# Mutating a minibinder against a Photobacterium orphan protein

The target is an orphan protein from Photobacterium.

Target sequence: MAKYSSHADIYTIARSALTKASKKLADDGFDTDIYCMDGRIRLVIDNNRHQPYEYALQLHKNTDNEQIHLEVMIKNNQQSYLVDGLSEPELIADILSQYKRYRA

Starting minibinder sequence: HIDYFEVQEGLDEKNAEVLKRFMAYVDIEELKKIFQDPKLYEEALKELGKDQEEVAKYLMKEYGVSEEVAKKFYEQQVNDFLSFQKNDVLN

Predicted complex (target, then binder):
């Protein structure tokens, strides 16, 4: 399990994972885009439905113990969960698997 | 012929170095001040912008993008980085 050593490392891993996952999806023919808004880095996939699919990463601070986590927000099913401590390949796998589940 | 996904990947790798240098000089308490004062925020963007030419030259050399495109890629990444940190620092 990879360790995050700084806030710059967390951002770099999150951005890189979304970029690489986006490229793999685009290679498979999906219309993808990445942008950051409201403190979330968002991977958006236009799937010809009413709303595009969105997978977002943000920092989440646990107010009880001041620990900082990386959190996934999936707009389409209102799912959220922590992914801190994942390596970049593991995070890429999560991004791709969540979209595969959404399409299923 | 330019694959902008490869350009973005190259930018992500180059910026890891730049952003680590920036965070070595700016701790969390300074980030709180920066996000609360528009003048300090602009100064942080300018400081990160000092690396713009280095990053732009790298992107132009490695991927053949124009200087304008390279600078826009870098500026977007800097703004995204600061926006990403803001939710943690102010919450």
């Amino acid at each position: 399990m990879a360790k995050y050593s700084s806030h710059a490392d967390i951002y770099t891993i999150a951005r890189s994972a979304l970029t690489k996952a986006s490229k793999k999806l685009a290679d498979d023919g999906f219309d993808t885009d990445i942008y950051c808004m409201d403190g979330r880095i968002r991977l958006v996939i236009d799937n010809n439905r009413h709303q595009p699919y969105e997978y977002a990463l943000q920092l989440h601070k646990n107010t009880d113990n001041e620990q900082i986590h990386l959190e996934v927000m999936i707009k389409n099913n209102q799912q959220s969960y922590l992914v801190d401590g994942l390596s970049e390949p593991e995070l890429i796998a999560d991004i791709l698997s969540q979209y595969k589940r959404y399409r299923a | 012929h330019i694959d902008y996904f490869e350009v973005q990947e190259g930018l992500d790798e180059k910026n890891a170095e730049v952003l680590k240098r920036f965070m070595a000089y700016v701790d969390i308490e300074e980030l709180k001040k920066i996000f609360q004062d528009p003048k300090l925020y602009e100064e942080a963007l300018k400081e990160l912008g000092k690396d713009q030419e280095e990053v732009a030259k790298y992107l132009m050399k490695e991927y053949g993008v124009s200087e304008e495109v390279a600078k826009k890629f870098y500026e977007q990444q800097v703004n995204d980085f600061l926006s990403f940190q803001k939710n943690d620092v102010l919450n």

All structures and effects described here come from computation, and none has been measured in an experiment.

## 1. K20V

With K20V, predicted binding is far weaker than for the starting design, which remains the template for further mutations. Lys20, on the binder's first helix, forms a salt bridge with target Asp9. Valine is short, uncharged and less comfortable in a helix, so either the lost charge or a disturbed helix could be responsible. The mutant cannot be placed reliably on the target, which leaves the cause open.

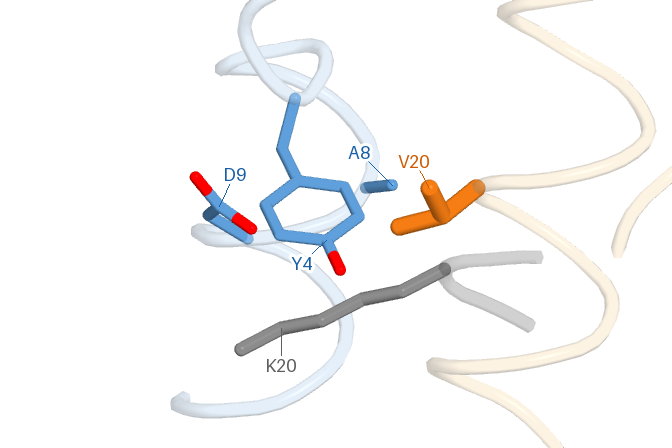
K20V near target Tyr4, Ala8 and Asp9, with the old side chain in gray, the new one in orange and target residues in blue. The close-ups each come from a single predicted structure, whose polar contacts are dashed; a bond that most other predictions lack is treated as absent in the text.

## 2. F5G

F5G is predicted to destabilize the complex and is not kept. In the template, Phe5 on helix 1 rests against Ser22, Lys23 and Ala26 of a target helix. The glycine version has no dependable modelled pose, but it probably suffers from leaving that surface uncovered, and glycine may also loosen the binder's helix.

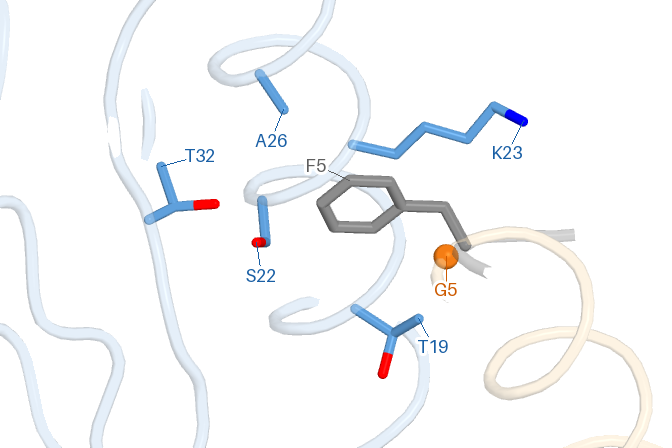
F5G with target Thr19, Ser22, Lys23, Ala26 and Thr32.

## 3. I28E

Computed binding goes up with I28E, and this design becomes the template. Ile28 on binder helix 2 lies against target His7, whereas the glutamate makes no consistent contact with the target in this model. The contacts alone do not explain the gain.

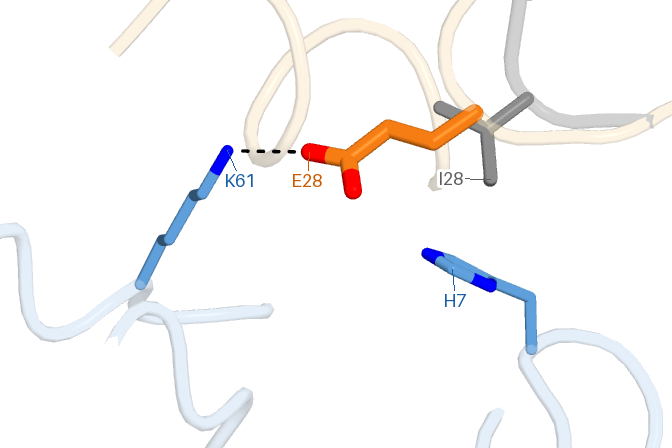
I28E with target His7 and Lys61.

## 4. F5N

The F5N design ranks lower than the template, so Phe5 stays. Where the binder's aromatic ring covers target Ser22, Lys23 and Ala26, asparagine only grazes Thr19, Ser22 and Ala26. Since both glycine and a small polar side chain fall short, this patch seems to need a broad nonpolar partner. Even a lysine on the target can offer packing surface, through the carbon chain beneath its charge.

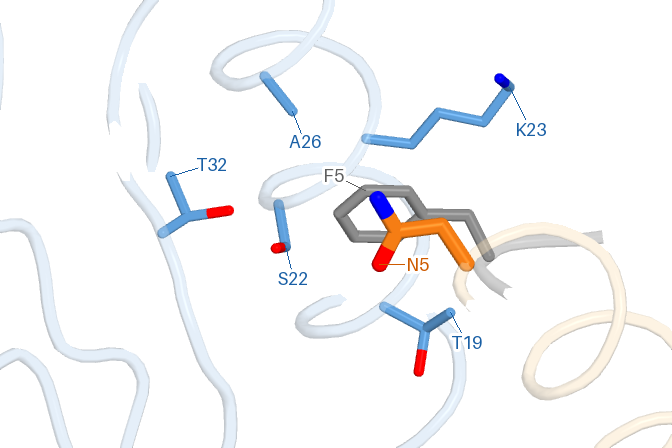
F5N beside target Thr19, Ser22, Lys23, Ala26 and Thr32.

## 5. D88F

D88F is predicted to stabilize the complex and joins I28E in the template. Asp88, on binder helix 4, hydrogen bonds to target His7 but also presses its charge against the nonpolar Leu59 and Ile68. Phenylalanine touches all three and extends along the target strand to His60 and Lys61.

A hydrophobic ring is probably a better match here than a carboxylate, which is costly to pull out of water. Other contacts shift as well: binder Ala16 settles against target Thr12, binder Gln77 trades its hydrogen bond to target Tyr11 for one involving backbone, and binder Gln85 loses its bond to the target His7 backbone.

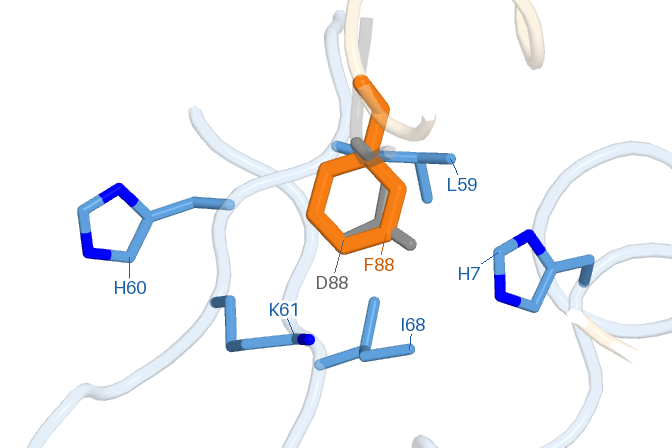
D88F among target His7, Leu59, His60, Lys61 and Ile68.

## 6. D80S

Computed binding goes down with D80S, and the template keeps its aspartate. Asp80 on helix 4 forms a salt bridge with target Arg15 and touches Cys36. Serine still reaches Cys36, and it both contacts and hydrogen bonds to target Tyr11, but this apparently does not make up for the lost charge pair.

Elsewhere, binder Asp12 pairs with Arg15 and binder Gln77 regains its bond to Tyr11. Binder Lys32, however, ends up near target Lys61, where like charges may add to the cost.

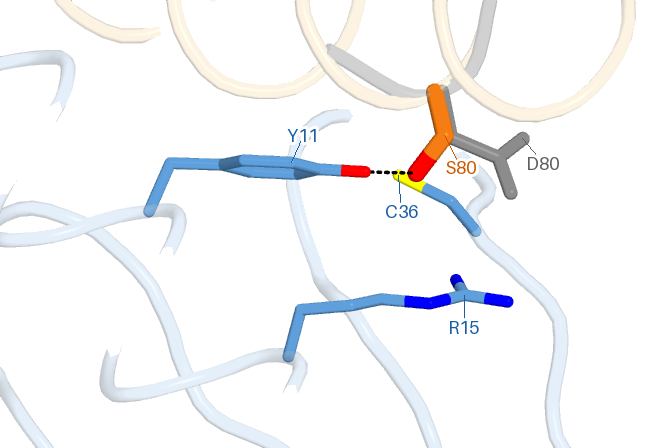
D80S with target Tyr11, Arg15 and Cys36.

## 7. N15F

Predicted binding is stronger with N15F, making the template N15F+I28E+D88F. Asn15 on helix 1 has no lasting contact with the target, while phenylalanine reaches target Tyr11. Binder Leu19, Phe81 and Phe84 already surround that tyrosine, so the new ring plausibly fills out a hydrophobic cluster.

Binder Leu19 also gains contact with target Ala8, and binder Gln77 exchanges its packing and backbone bond with Tyr11 for hydrogen bonds to target Tyr11 and Arg15. The salt bridge from binder Lys20 to target Asp9 disappears, which suggests that the K20V result involves more than that one pair.

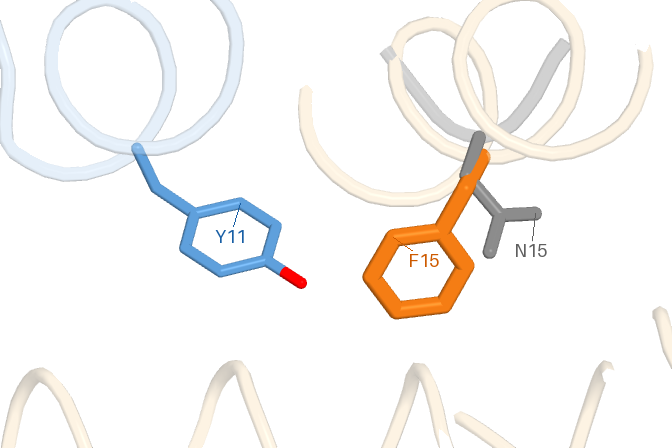
N15F next to target Tyr11.

## 8. F88L

F88L leaves predicted binding about the same, and Phe88 is retained. On helix 4, leucine keeps the contacts with target His7, Leu59 and Ile68 but no longer reaches His60 or Lys61. Covering the first three with a nonpolar group may therefore be what counts. Compensation is also possible: among other shifts, binder Lys86 gains a salt bridge to target Asp38, while binder Glu28 loses one that it makes with target Lys61 in the current template.

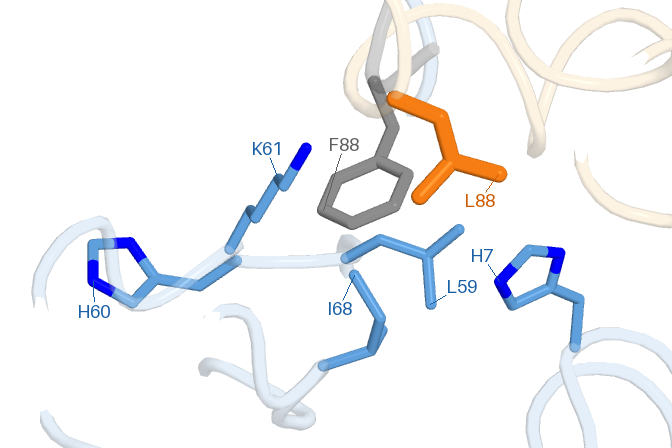
F88L with target His7, Leu59, His60, Lys61 and Ile68.

## 9. A16H

The A16H design ranks about level with the template and is not carried forward. Ala16 on helix 1 touches target Thr12. Histidine keeps that contact, adds target Ala8 and hydrogen bonds to Asp9. The added contacts bring no clear benefit, perhaps because the new hydrogen bond merely replaces bonds to water.

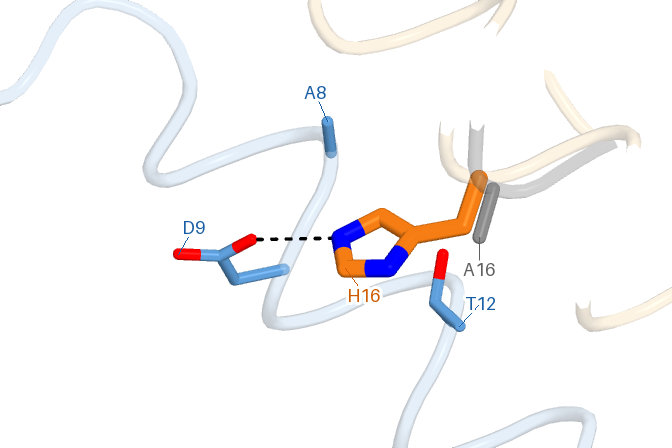
A16H near target Ala8, Asp9 and Thr12.

## 10. F15K

F15K is predicted to destabilize the complex severely, so the template is unchanged. The mutation removes the helix 1 ring that lies against target Tyr11, and no trustworthy binding pose emerges for the mutant. Lost packing may not be the whole story, since earlier templates manage with asparagine here. A likely extra burden is a positive charge beside the hydrophobic cluster.

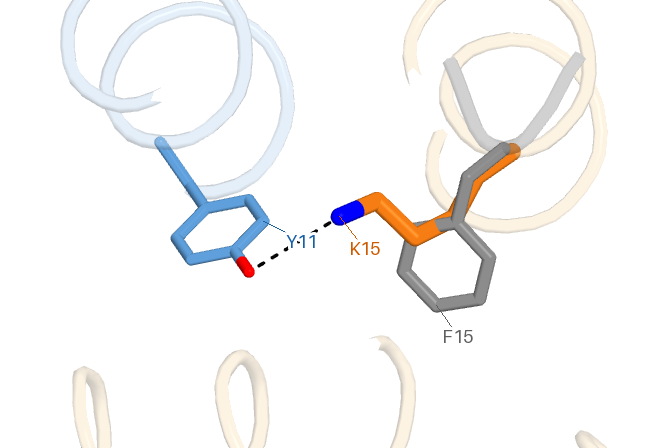
F15K next to target Tyr11.

## 11. N87Q

Computed binding hardly moves with N87Q, and Asn87 stays. Near the end of binder helix 4, the asparagine hydrogen bonds to the backbone of Asp38 in a target loop. The longer glutamine instead rests against Asp38 and Gly39, so that particular hydrogen bond appears to be replaceable.

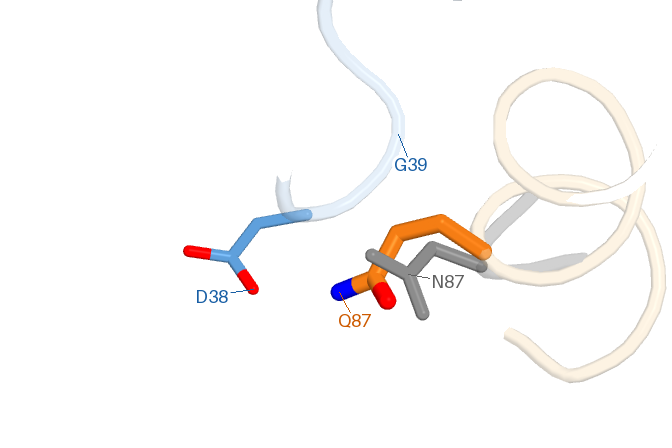
N87Q beside target Asp38 and Gly39.

## 12. E28G

By the score, E28G is neither superior nor inferior, and the template keeps Glu28. This helix 2 glutamate forms a salt bridge with target Lys61, while glycine only brushes target Ser5. The bridge seems to contribute little. In that light, the earlier gain from I28E may owe more to removing isoleucine than to adding a charge, though the two mutations are made on different templates.

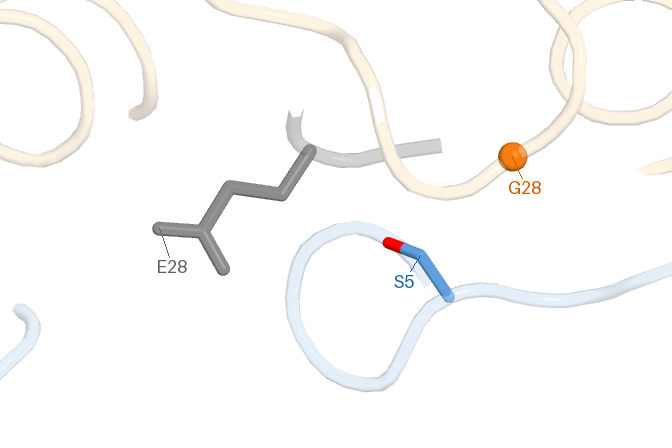
E28G near target Ser5, with the old binder laid onto the new pose.

## 13. Q85L

Q85L makes no clear difference to predicted binding and is set aside. Gln85 on helix 4 both touches and hydrogen bonds to target His7. Leucine preserves only the packing, which suggests that a side chain of similar size can serve here without a polar tip.

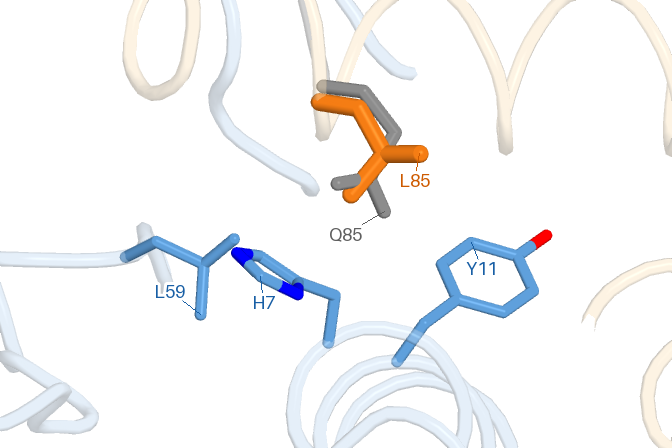
Q85L with target His7, Tyr11 and Leu59.

## 14. Q77Y

The Q77Y design is far inferior by the score, so Gln77 remains. From helix 4, the glutamine hydrogen bonds to both target Tyr11 and Arg15. Tyrosine makes neither bond and simply leans on Arg15.

The effects spread across the interface. Binder Gln8 loses contact with target Thr19 and binder Asn87 loses its bond to the target Asp38 backbone, although new contacts form with target His7 and Gly39. Other designs lose one Gln77 hydrogen bond without penalty, so the likely problem is losing both, or fitting a bulky ring into a space suited to an amide.

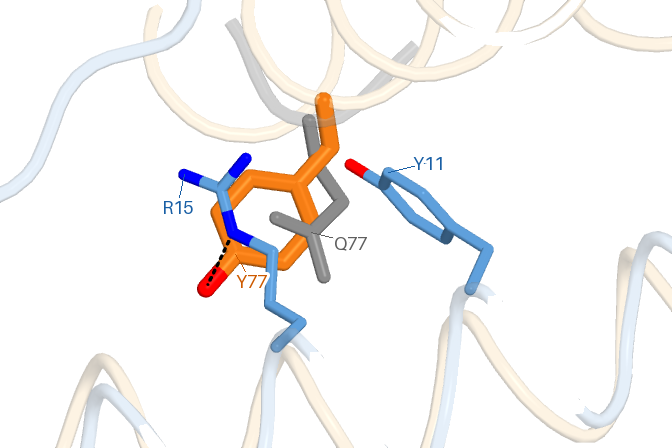
Q77Y with target Tyr11 and Arg15.

## 15. D80F

With D80F, computed binding holds about steady, and Asp80 stays in the template. Phenylalanine gives up the salt bridge from helix 4 to target Arg15 but spreads over target Tyr11, Arg15, Ile34, Tyr35, Cys36 and Ile41. Arg15 also gains a hydrogen bond with binder Gln8 and loses the one with binder Gln77.

Position 80 thus seems to have two workable options, a charge pair or broad packing. Serine offers neither, which would account for its lower rank.

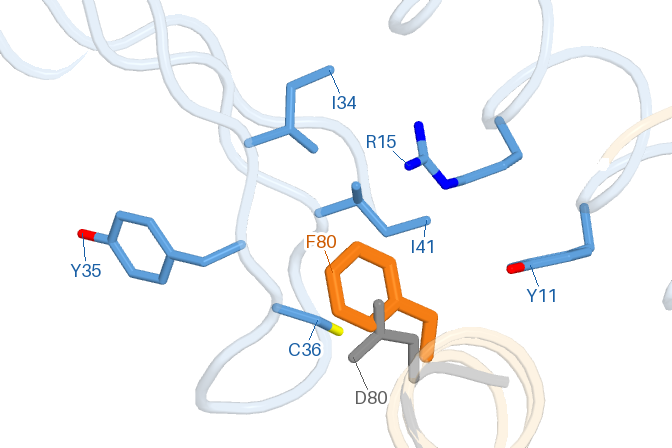
D80F among target Tyr11, Arg15, Ile34, Tyr35, Cys36 and Ile41.

## 16. N87Y

N87Y is predicted to leave the complex about as stable as before and is not adopted. In place of the asparagine's bond to the target Asp38 backbone, tyrosine makes its own hydrogen bond to Asp38 and lies against Asp38 and Gly39. Binder Gln77 meanwhile loses its bond to target Tyr11. With three side chains ranking alike at position 87, this target loop looks tolerant.

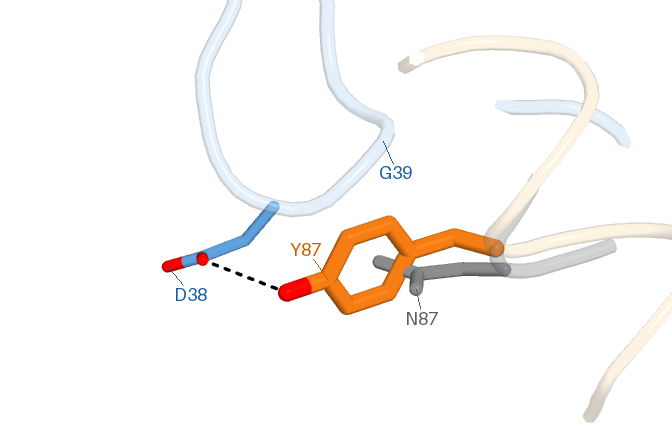
N87Y beside target Asp38 and Gly39.

## 17. M60Q

The M60Q design ranks about the same as the template, which stays as it is. Position 60 lies on binder helix 3, and neither methionine nor glutamine makes a persistent contact with the target, in keeping with the neutral result.

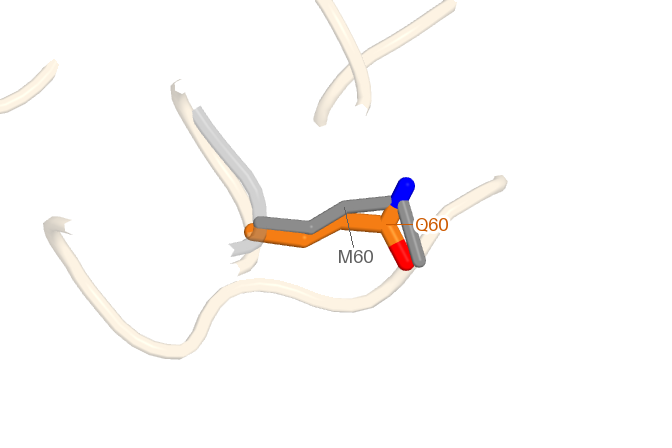
M60Q, with no target residue close enough to be drawn.

## What this target wants from a binder

The best design overall is design 7, N15F+I28E+D88F. It ranks far higher than the starting design, and its interface is predicted with confidence.

Final sequence: HIDYFEVQEGLDEKFAEVLKRFMAYVDEEELKKIFQDPKLYEEALKELGKDQEEVAKYLMKEYGVSEEVAKKFYEQQVNDFLSFQKNFVLN

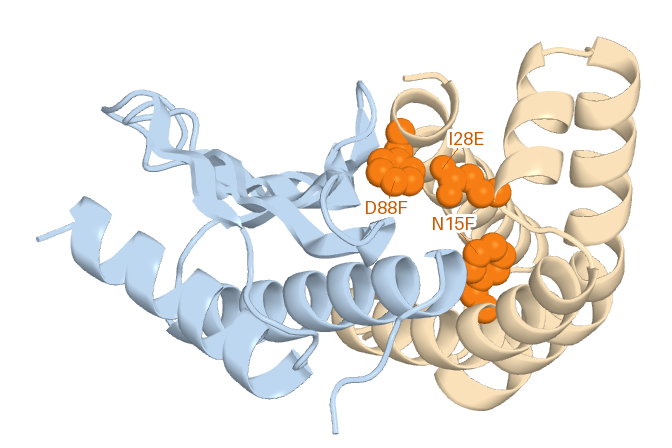
The final complex, with the target in pale blue, the binder in pale orange and the side chains changed by N15F+I28E+D88F as orange spheres.

The predictions favor a binder whose helices 1 and 4 provide nonpolar cover for three target patches. Target Tyr11 is surrounded by binder Phe15, Leu19, Phe81 and Phe84, though only position 15 is varied here. Target His7, Leu59 and Ile68 suit a hydrophobic residue at binder position 88, where phenylalanine and leucine rank alike. Target Ser22, Lys23 and Ala26 are better served by binder Phe5 than by either smaller replacement.

Around target Tyr11 and Arg15, the predictions favor a hydrogen-bonding glutamine at binder position 77, and either aspartate for a salt bridge or phenylalanine for packing at position 80. They also prefer lysine to valine at binder position 20 and glutamate to isoleucine at 28, for reasons the contacts do not settle. Glycine does about as well as glutamate at 28, and binder positions 16, 60, 85 and 87 accept the mutations tried without clear gain.

The changes to avoid most are valine at binder position 20, lysine at 15 and tyrosine at 77. Glycine or asparagine at 5, serine at 80 and aspartate at 88 also give weaker predicted binding.